A three-helix minibinder on a flavodoxin-like domain from Acinetobacter

The most distinctive feature of this site was a tyrosine held up by a loop of small residues, with serine on one side and glycine on the other, offering a broad aromatic face to anything that docked there. It belonged to a flavodoxin-like domain-containing protein from Acinetobacter; domains of this family typically bind a flavin cofactor. The binder set against it was a minibinder of 93 residues. Every structure and every effect described here was computed by a structure prediction model, and none has been confirmed by experiment.

Target sequence: MNILVTYASMTGTAEFVSEELHDQLEGMGLSSTLLDMGDLDIEQIKAFDKVIICSSSYGAGDVPSNGAKFYKALTEAQLDLSSIDFAVCGIGDGSYVHTFCGAAKKFQAALQQAKANEFSEALFHDCRKDDEPEVKAVEWVTDIFAGCPT

Starting binder sequence: NNVSKEEREEFRKEVEEIWKSAKKDLAELAKSDPERANHALRIIREAYEGAIEMLNGDFELEEFEMKLADLKFFYYDGVYALTQRAKKRKRQQ

Structure prediction before any mutation:
């Protein structure tokens, strides 16, 4: 099982969380590839069985600049990603109720429209209420992949 | 716009305090991770300058509040990540 972990972040928390996710998956004996989403071509995701998206969101809910190319590719053409399983981890600020984790939700919606299968409930971190997004994300993937053969 | 002179000055004080705190915190974090700290500071400075430009001209309150929200989040996001990276390095020593 090949897992892609990819992040969209401008100032670094989603990148740090993604590094911790990647380290945890490898520590569990799973094959994980970590990519800056700015370096990800849409064709590369088909080489993976599962894709974990980690994205920060701004007040307006826009996709971070390093995620813009991949997001555009997801939405431009009718894609068939039915062979791809995905999960989403969002980092945002709950003060902005209408746009909370808006970038993560945009990725979620675009992947669903492209027929990809969401294999776990999304993890949404609210910096107003929650602490330690990297610890929570590690717990999340540990629970998802508990009992997976190595 | 529909913002009083007093509200504009309170916004300016808030924006200036965030920028002051960001410079202080990221200068400290740059001692151990200069590349990431300088990158975060550049992003935060651009948001700060955008917010100040709005406050010096005409602006819609909702648009400014989104700009201020972005500035606050960039500060939190950059400082948090670098702080956690510094803690991780100490645990590995």
């Amino acid at each position: 099982m090949n897992i892609l972990v990819t992040y969209a972040s401008m100032t670094g928390t989603a990148e740090f969380v993604s590094e911790e996710l990647h380290d945890q998956l490898e520590g569990m004996g799973l094959s994980s590839t970590l990519l800056d989403m700015g370096d990800l071509d849409i064709e590369q995701i088909k080489a993976f069985d599962k894709v974990i998206i980690c994205s920060s969101s701004y007040g307006a809910g826009d996709v971070p600049s390093n995620g813009a190319k991949f997001y555009k590719a997801l939405t431009e053409a009718q894609l068939d990603l039915s062979s791809i399983d995905f999960a989403v981890c969002g980092i945002g600020d709950g003060s902005y109720v209408h746009t909370f984790c808006g970038a993560a939700k945009k990725f979620q919606a675009a992947l669903q429209q492209a027929k990809a299968n969401e294999f776990s409930e999304a993890l949404f971190h609210d910096c107003r209420k929650d602490d330690e997004p990297e610890v929570k994300a590690v717990e999340w993937v540990t629970d998802i992949f508990a009992g997976c053969p190595t | 716009n529909n913002v009083s002179k007093e509200e504009r000055e309170e916004f300016r004080k808030e924006v200036e305090e965030i920028w002051k705190s960001a410079k202080k915190d990221l200068a400290e974090l740059a001692k151990s991770d200069p590349e990431r700290a300088n990158h975060a500071l550049r992003i935060i400075r651009e948001a700060y300058e955008g917010a100040i430009e709005m406050l010096n001209g005409d602006f819609e309150l909702e648009e400014f509040e989104m700009k201020l929200a972005d500035l606050k989040f960039f500060y939190y996001d950059g400082v948090y990540a670098l702080t956690q990276r510094a803690k991780k390095r100490k645990r590995q020593q």

The tyrosine was the target's Tyr58. Around it lay the loop of Met10, Thr11 and Gly12, the strand residues Ile91 and Gly92, and the loop residue Cys127. Tyr96 stood at one edge of the site. At another, a helix carried the acidic residues Glu15, Glu19, Glu20 and Asp23, and Pro133 and Glu134 lay close by. The binder met this surface with its second and third helices. The starting design served as the first parent, against which the first variant was compared.

The first variant carried F73S/Y80K, both on the binder's helix 3. Phe73 had packed against Tyr58, Ile91, Gly92 and Cys127, while Tyr80 had packed on Thr13, Pro133 and Glu134 and hydrogen-bonded to Glu134. With both substitutions in place, the binder was predicted to bind much worse, and the parent was kept. The model no longer placed the binder with confidence, so neither new side chain had contacts to interpret. Serine is small and polar, and probably could not fill the nonpolar space left by phenylalanine, though the share of each substitution was not separated.

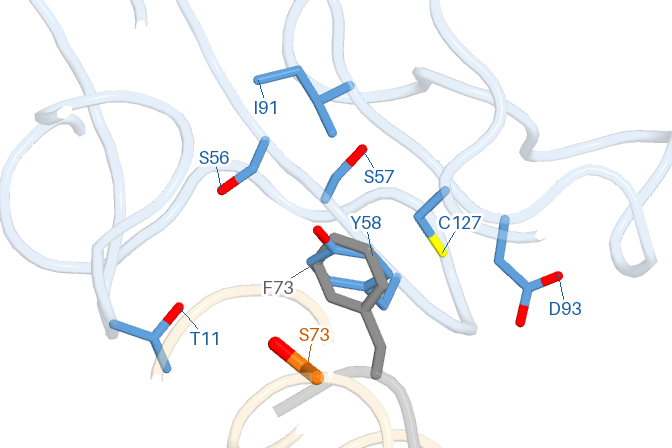
Close-up of F73S, with the old side chain in gray, the new one in orange and the target's residues, among them Tyr58, Ile91 and Cys127, in blue. Each close-up shows one of several predicted models, with close polar atoms joined by dashes; only those that persist from model to model count as bonds in the text.

The next variant joined F74K/D77R, again on helix 3. Phe74 had packed on Met10, Thr11 and Tyr58. Asp77 had packed on Thr11 and Thr13, and its side chain had hydrogen-bonded to both and to the backbone of Gly12 and Thr13; its own backbone had also bonded to Thr13. The binder's hold on the target was predicted to loosen greatly, and the parent stayed. No reliable docking remained from which to read new contacts. A plausible reason is that arginine reversed the charge at a position where an acidic side chain had made several hydrogen bonds.

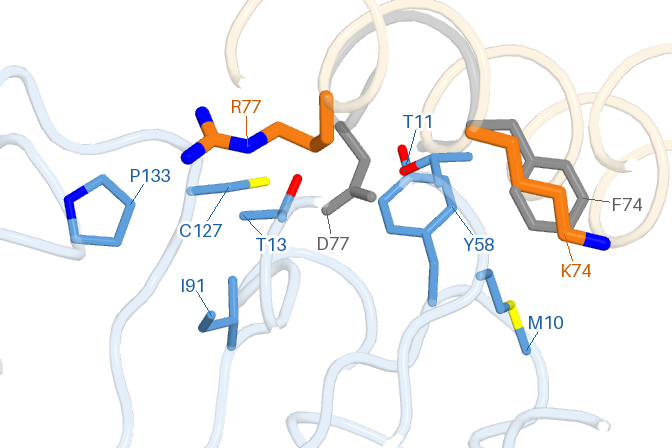
Close-up of F74K and D77R, with target residues including Met10, Thr11, Thr13 and Tyr58.

D70V/Y80D came next. Asp70, on helix 3, had used its side chain to hydrogen-bond to the backbone of Gly59, and Tyr80 had made the contacts with Thr13, Pro133 and Glu134 already described. The pair was predicted to decrease affinity for the target strongly, so the parent was unchanged. Val70 packed on Tyr58, Asp80 made only slight contact with Thr13 and Pro133, and the binder's Gln84 lost its hydrogen bond to Glu134. Aspartate is much smaller than tyrosine and probably could not cover the same surface, but the effect of D70V was not isolated.

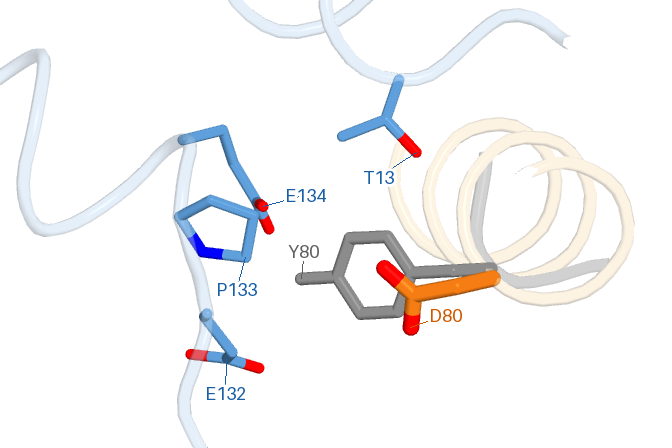
Close-up of Y80D, with the target's Thr13, Glu132, Pro133 and Glu134.

M66E was tested alone. Met66, on helix 3, had packed on the target's Gly59 and Ala60. After the substitution, the predicted affinity was far lower, and the parent was retained. The model gave no dependable placement for the variant. Glutamate brought a negative charge to a spot where a nonpolar side chain had rested on two small residues, which probably left that charge poorly accommodated.

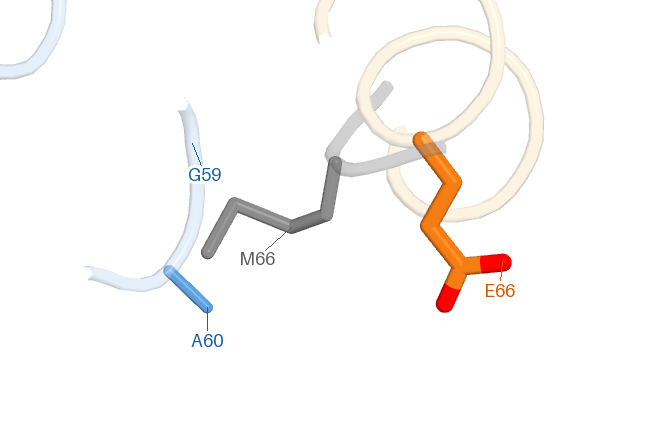
Close-up of M66E, with the target's Gly59 and Ala60.

F74H/A81K returned to position 74 and added a second change on the same helix. Phe74 had packed on Met10, Thr11 and Tyr58, and Ala81 had packed on Gly12 and Thr13. Compared with the parent, the predicted outcome was a heavy loss, and neither substitution was kept. Once more the docking could not be trusted, leaving no new contacts to describe. Lysine is far bulkier than alanine and may not have fitted so close to the Gly12 loop, though histidine at position 74 could equally have contributed.

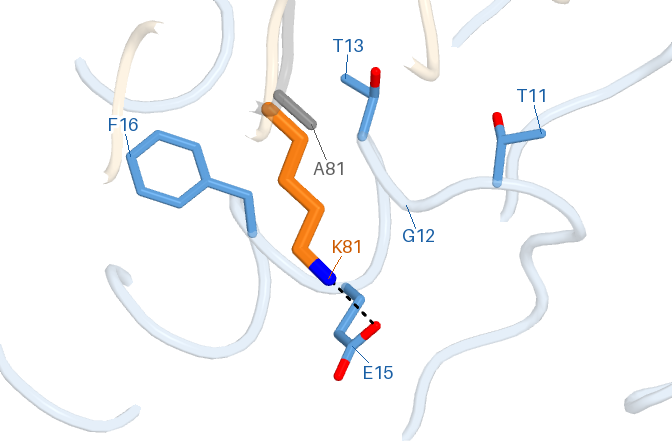
Close-up of A81K, with target residues including Gly12, Thr13, Glu15 and Phe16.

A69E was another single substitution on helix 3, at an alanine that had packed on Tyr96. With it in place, the binder was predicted to bind worse, and the parent stood. The binder shifted on the target. Glu69 packed on Tyr58 and Gly59 instead, and the binder's Lys72 gained a salt bridge with Asp93 and a hydrogen bond to Tyr96. In exchange, Arg36 lost its salt bridges with Glu15 and Glu19, and His39 lost its hydrogen bond to the backbone of Met10. A charged group probably suited this packing position poorly.

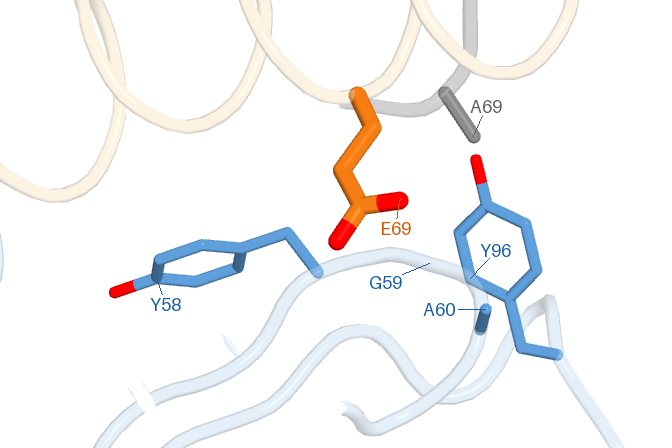
Close-up of A69E, with the target's Tyr58, Gly59, Ala60 and Tyr96.

A40N/Y80K combined a helix 2 position with one on helix 3. Ala40 had made only slight contact with Thr11, whereas Tyr80 had packed on Thr13, Pro133 and Glu134 and hydrogen-bonded to the last. The variant's hold on the target was predicted to loosen severely, and the parent was kept. No confident placement survived. Lysine could in principle have paired with Glu134, but it has no aromatic ring to lay against Pro133, which may explain part of the loss.

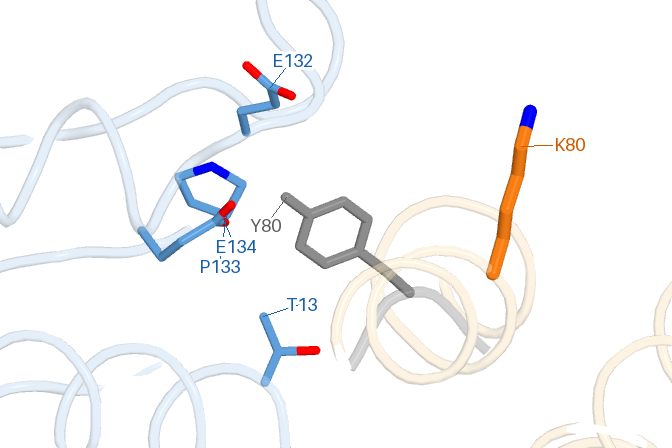
Close-up of Y80K, with the target's Thr13, Glu132, Pro133 and Glu134.

A40L/D77N paired the same helix 2 alanine, lightly in touch with Thr11, with Asp77 and its network of hydrogen bonds to Thr11, Gly12 and Thr13. The two changes together were predicted to decrease affinity by a large margin, and the parent remained. The binder could not be placed reliably. Asparagine is close to aspartate in size but uncharged, so the negative charge may have mattered here; the larger Leu40 could not be ruled out as the cause.

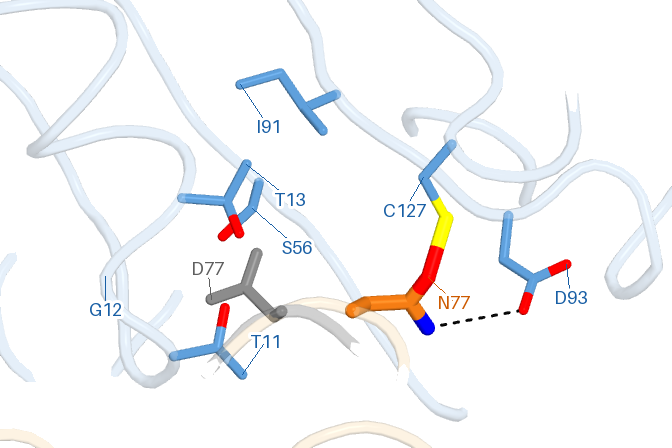
Close-up of D77N, with target residues including Thr11, Gly12, Thr13 and Ser56.

R36N/I43L changed two helix 2 residues. Arg36 had formed salt bridges with Glu15 and Glu19, and Ile43 had packed on Met10 and Thr11. The predicted affinity was far lower, and the parent was not replaced. Neither Asn36 nor Leu43 kept a lasting contact with the target. Asp77 gained a hydrogen bond to Ser56, and Ala81 no longer packed on Thr13. Asparagine has no positive charge to offer the acidic helix, a likely contributor, although the two changes were not tested apart.

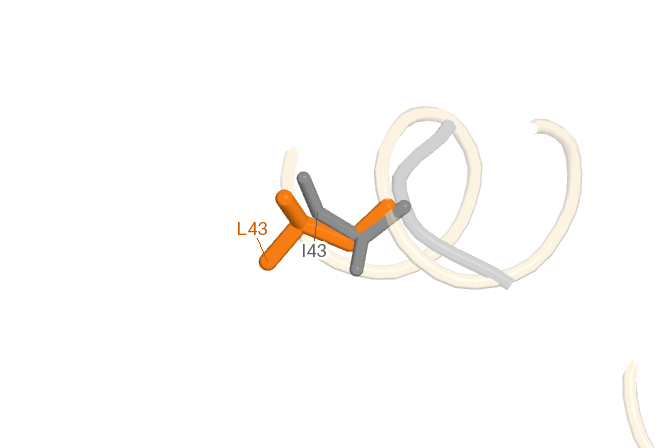
Close-up of I43L, with the old binder laid onto the new pose and no target residue near enough to be drawn.

R36K put a milder change at the same arginine, whose partners were Glu15 and Glu19. Set against the parent, the predicted outcome was a large loss, and the substitution was dropped. The model lost confidence in the docking. Because lysine keeps the positive charge, charge alone was apparently not enough; arginine's larger, flatter charged group may have suited the two glutamates better.

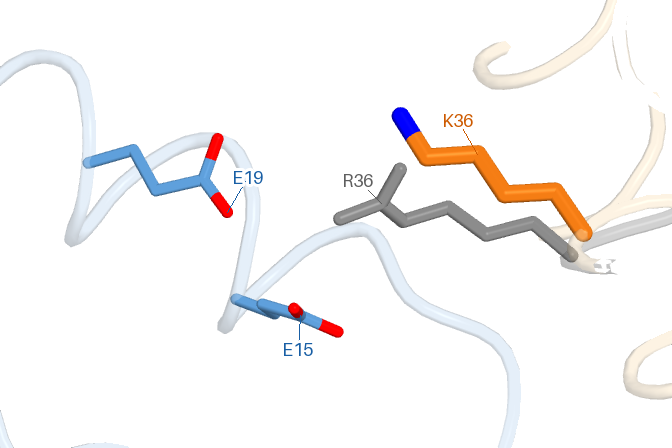
Close-up of R36K, with the variant laid onto the earlier design's pose beside the target's Glu15 and Glu19.

F74L replaced the phenylalanine that had packed on Met10, Thr11 and Tyr58. With this single substitution, the binder was predicted to bind better, and the variant became the new parent. Leu74 still packed on Met10 and Tyr58, and its backbone now hydrogen-bonded to Thr11. Nearby, Ala40 packed on Thr11, and Asp77 gained hydrogen bonds to Ser56 and to the backbone of Thr11. Leucine stayed nonpolar but was smaller, which may have let the helix settle closer to the loop.

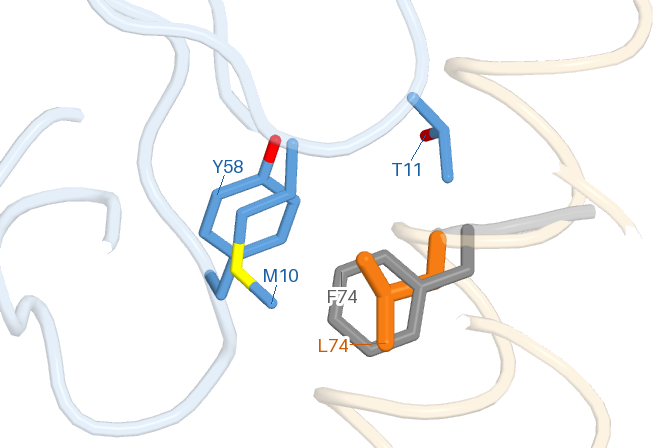
Close-up of F74L, with the target's Met10, Thr11 and Tyr58.

I44H/Y80N was built on the parent carrying F74L. Ile44, on helix 2, had no lasting contact with the target, and Tyr80 still packed on Thr13, Pro133 and Glu134 and hydrogen-bonded to Glu134. The binder's hold was predicted to loosen, and the parent stayed. His44 also found no partner, while Asn80 made only faint contact with Asp131 and Pro133. Asp70 and Ala69 gained hydrogen bonds to Tyr96, but Ile43 lost its packing on Met10, and Phe73 its packing on Ser56 and Ile91. Losing the tyrosine ring probably cost packing at position 80.

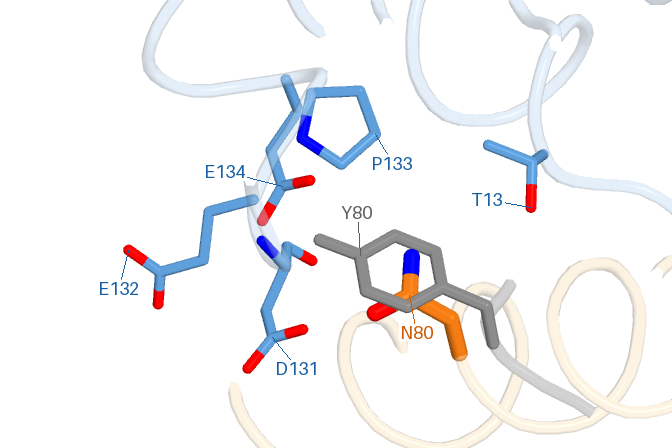
Close-up of Y80N, with target residues including Thr13, Asp131, Pro133 and Glu134.

Y80H tested that position alone, against the same tyrosine contacts. It was predicted to decrease affinity, and the parent was kept. His80 hydrogen-bonded to Glu134 and to the backbone of Asp131 and packed on Pro133, but it no longer packed on Thr13. Its ring is smaller than tyrosine's, which may be why the coverage was incomplete.

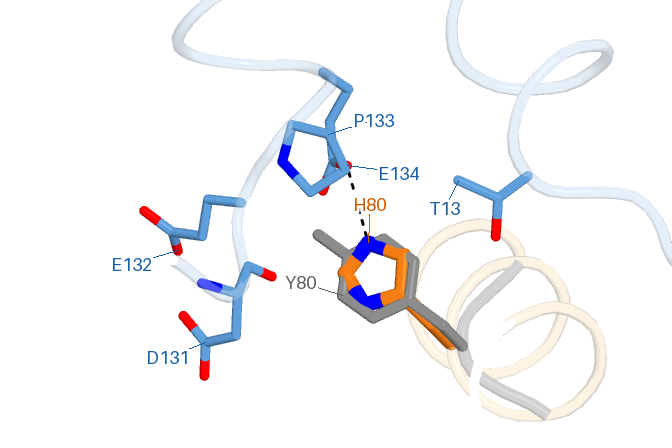
Close-up of Y80H, with target residues including Thr13, Asp131, Pro133 and Glu134.

R36K/Q84E revisited Arg36, which in this parent formed a salt bridge with Glu15 alone, and changed Gln84 on helix 3, which had packed on Phe16 and hydrogen-bonded to Glu132 and Glu134. The predicted affinity was much lower, and neither change was carried forward. Lys36 kept the salt bridge with Glu15. Glu84 still packed on Phe16, but its negative charge now lay close to that of Glu134, and repulsion between them may have contributed.

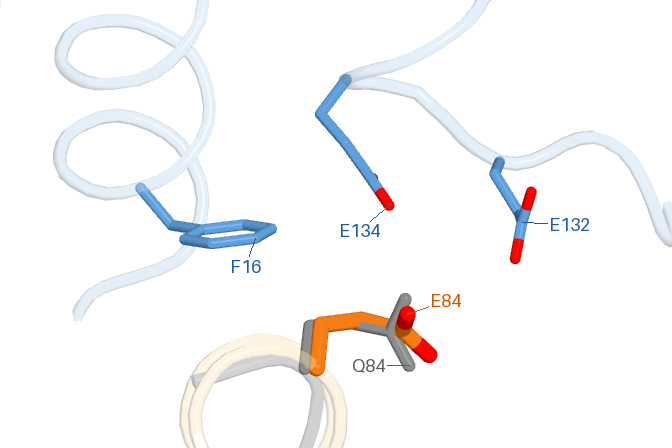
Close-up of Q84E, with the target's Phe16, Glu132 and Glu134.

A40L/K72R enlarged the helix 2 alanine that packed on Thr11 and altered a helix 3 lysine that only grazed Tyr96. Relative to the parent, the predicted outcome was a loss, and the parent held its place. Leu40 still packed on Thr11, while Arg72 made no lasting contact. His39 lost its hydrogen bond to the backbone of Met10, and Ile43 its packing on Thr11. The bulk of leucine may have pushed these helix 2 neighbors away, though K72R was not excluded as a cause.

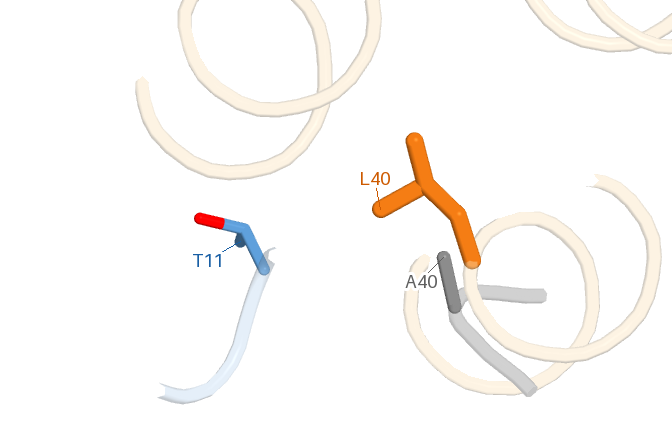
Close-up of A40L, with the target's Thr11.

E65R changed a helix 3 residue that had only brushed Tyr96. With the substitution, the binder was predicted to bind about equally well, and the parent was left as it was. Arg65 formed a hydrogen bond to Tyr96 through its backbone. As its side chain gained no evident partner, the reversed charge probably mattered little here.

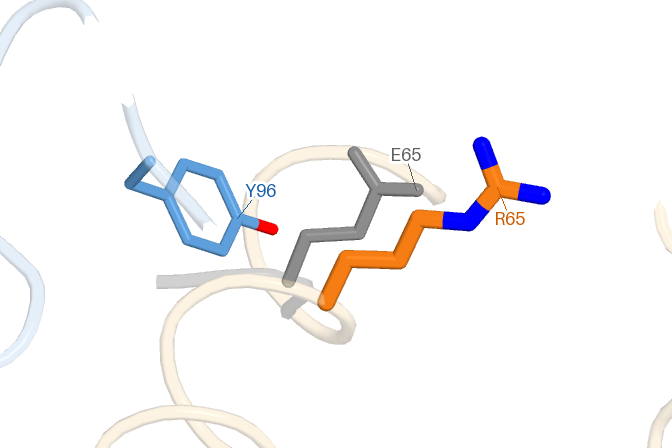
Close-up of E65R, with the target's Tyr96.

K72W/R85F put two aromatic residues on helix 3. Lys72 had barely met Tyr96, while Arg85 had formed salt bridges with Glu15 and Glu19 and packed on Phe16. The binder's hold on the target was predicted to tighten, and both substitutions joined F74L in the new parent. Trp72 packed on Cys127 and Arg128, and Phe85 on Glu15 and Phe16. Asp70 and Ala69 gained hydrogen bonds to Tyr96, though Phe73 lost its packing on Ser56 and Ile91. The added aromatic surface may have outweighed the lost salt bridges, but the two changes were not separated.

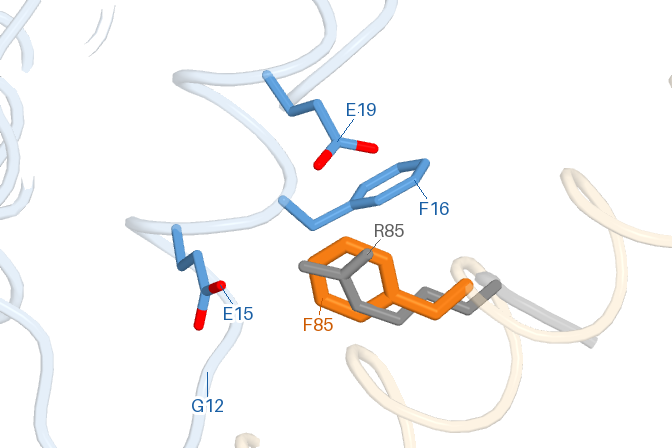
Close-up of R85F, with the target's Gly12, Glu15, Phe16 and Glu19.

A69L/F85Y was tried on that parent. Ala69 had packed on Tyr96 and hydrogen-bonded to it through its backbone, and Phe85 had packed on Glu15 and Phe16. Together the substitutions were predicted to leave affinity about the same, and they were not adopted. Leu69 packed on Ser95 and Tyr96 and kept the backbone bond, while Tyr85 packed on Phe16 and Glu19 and hydrogen-bonded to Glu19. Lys88, however, lost its salt bridge with Glu19, so gains and losses may have balanced.

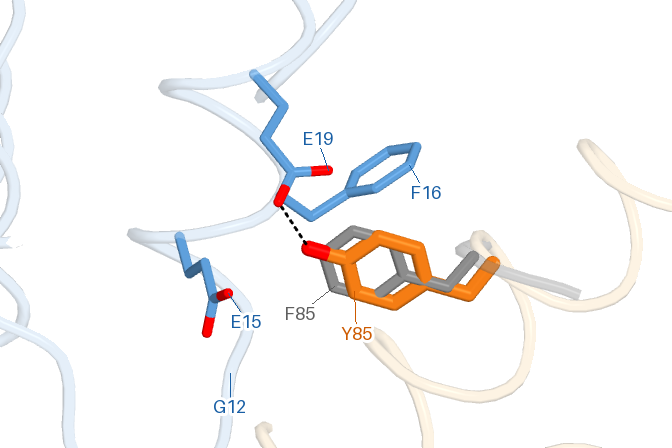
Close-up of F85Y, with the target's Gly12, Glu15, Phe16 and Glu19.

The best design overall was therefore the parent carrying F74L, K72W and R85F, predicted to bind far better than the starting design.

Final binder sequence: NNVSKEEREEFRKEVEEIWKSAKKDLAELAKSDPERANHALRIIREAYEGAIEMLNGDFELEEFEMKLADLWFLYYDGVYALTQFAKKRKRQQ

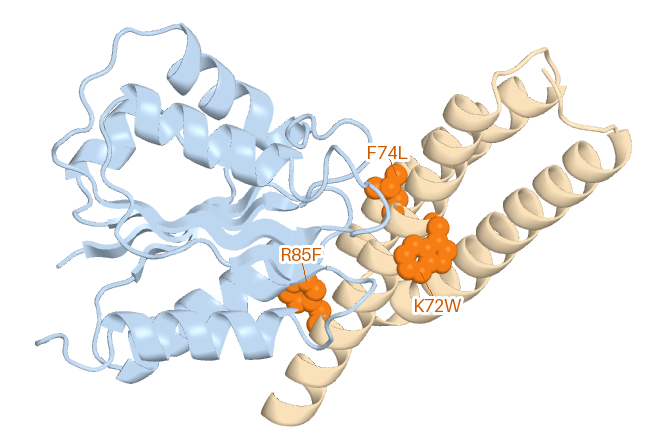
The whole final complex, with the target in pale blue, the binder in pale orange and the side chains that differ from the start as orange spheres.

Taken together, the predictions favor a binder that lays a largely nonpolar helix across Tyr58 and frames it with a few well-placed polar groups. Position 74 favored leucine over phenylalanine, and lysine and histidine fared badly there, though always alongside another change. Position 66 called for a nonpolar side chain, and position 69 for one without charge. Phe73 appeared worth keeping, on the weaker evidence of one paired variant. Position 80 favored tyrosine: histidine alone was worse, and lysine, aspartate and asparagine all fell short in pairs. Position 36 favored arginine, since even lysine was much worse by itself. Asp77 seemed important for the Thr11 to Thr13 loop, and Asp70 for Gly59, but both were tested only in company. Small residues at 40 and 81 looked safest, with the same reservation. Aromatic residues at 72 and 85 helped as a pair, while position 65 tolerated a reversal of charge. What the predictions advise against is charge placed in the nonpolar contacts around Tyr58 and Gly59, and, more tentatively, extra negative charge beside Glu134 or added bulk against the Gly12 loop.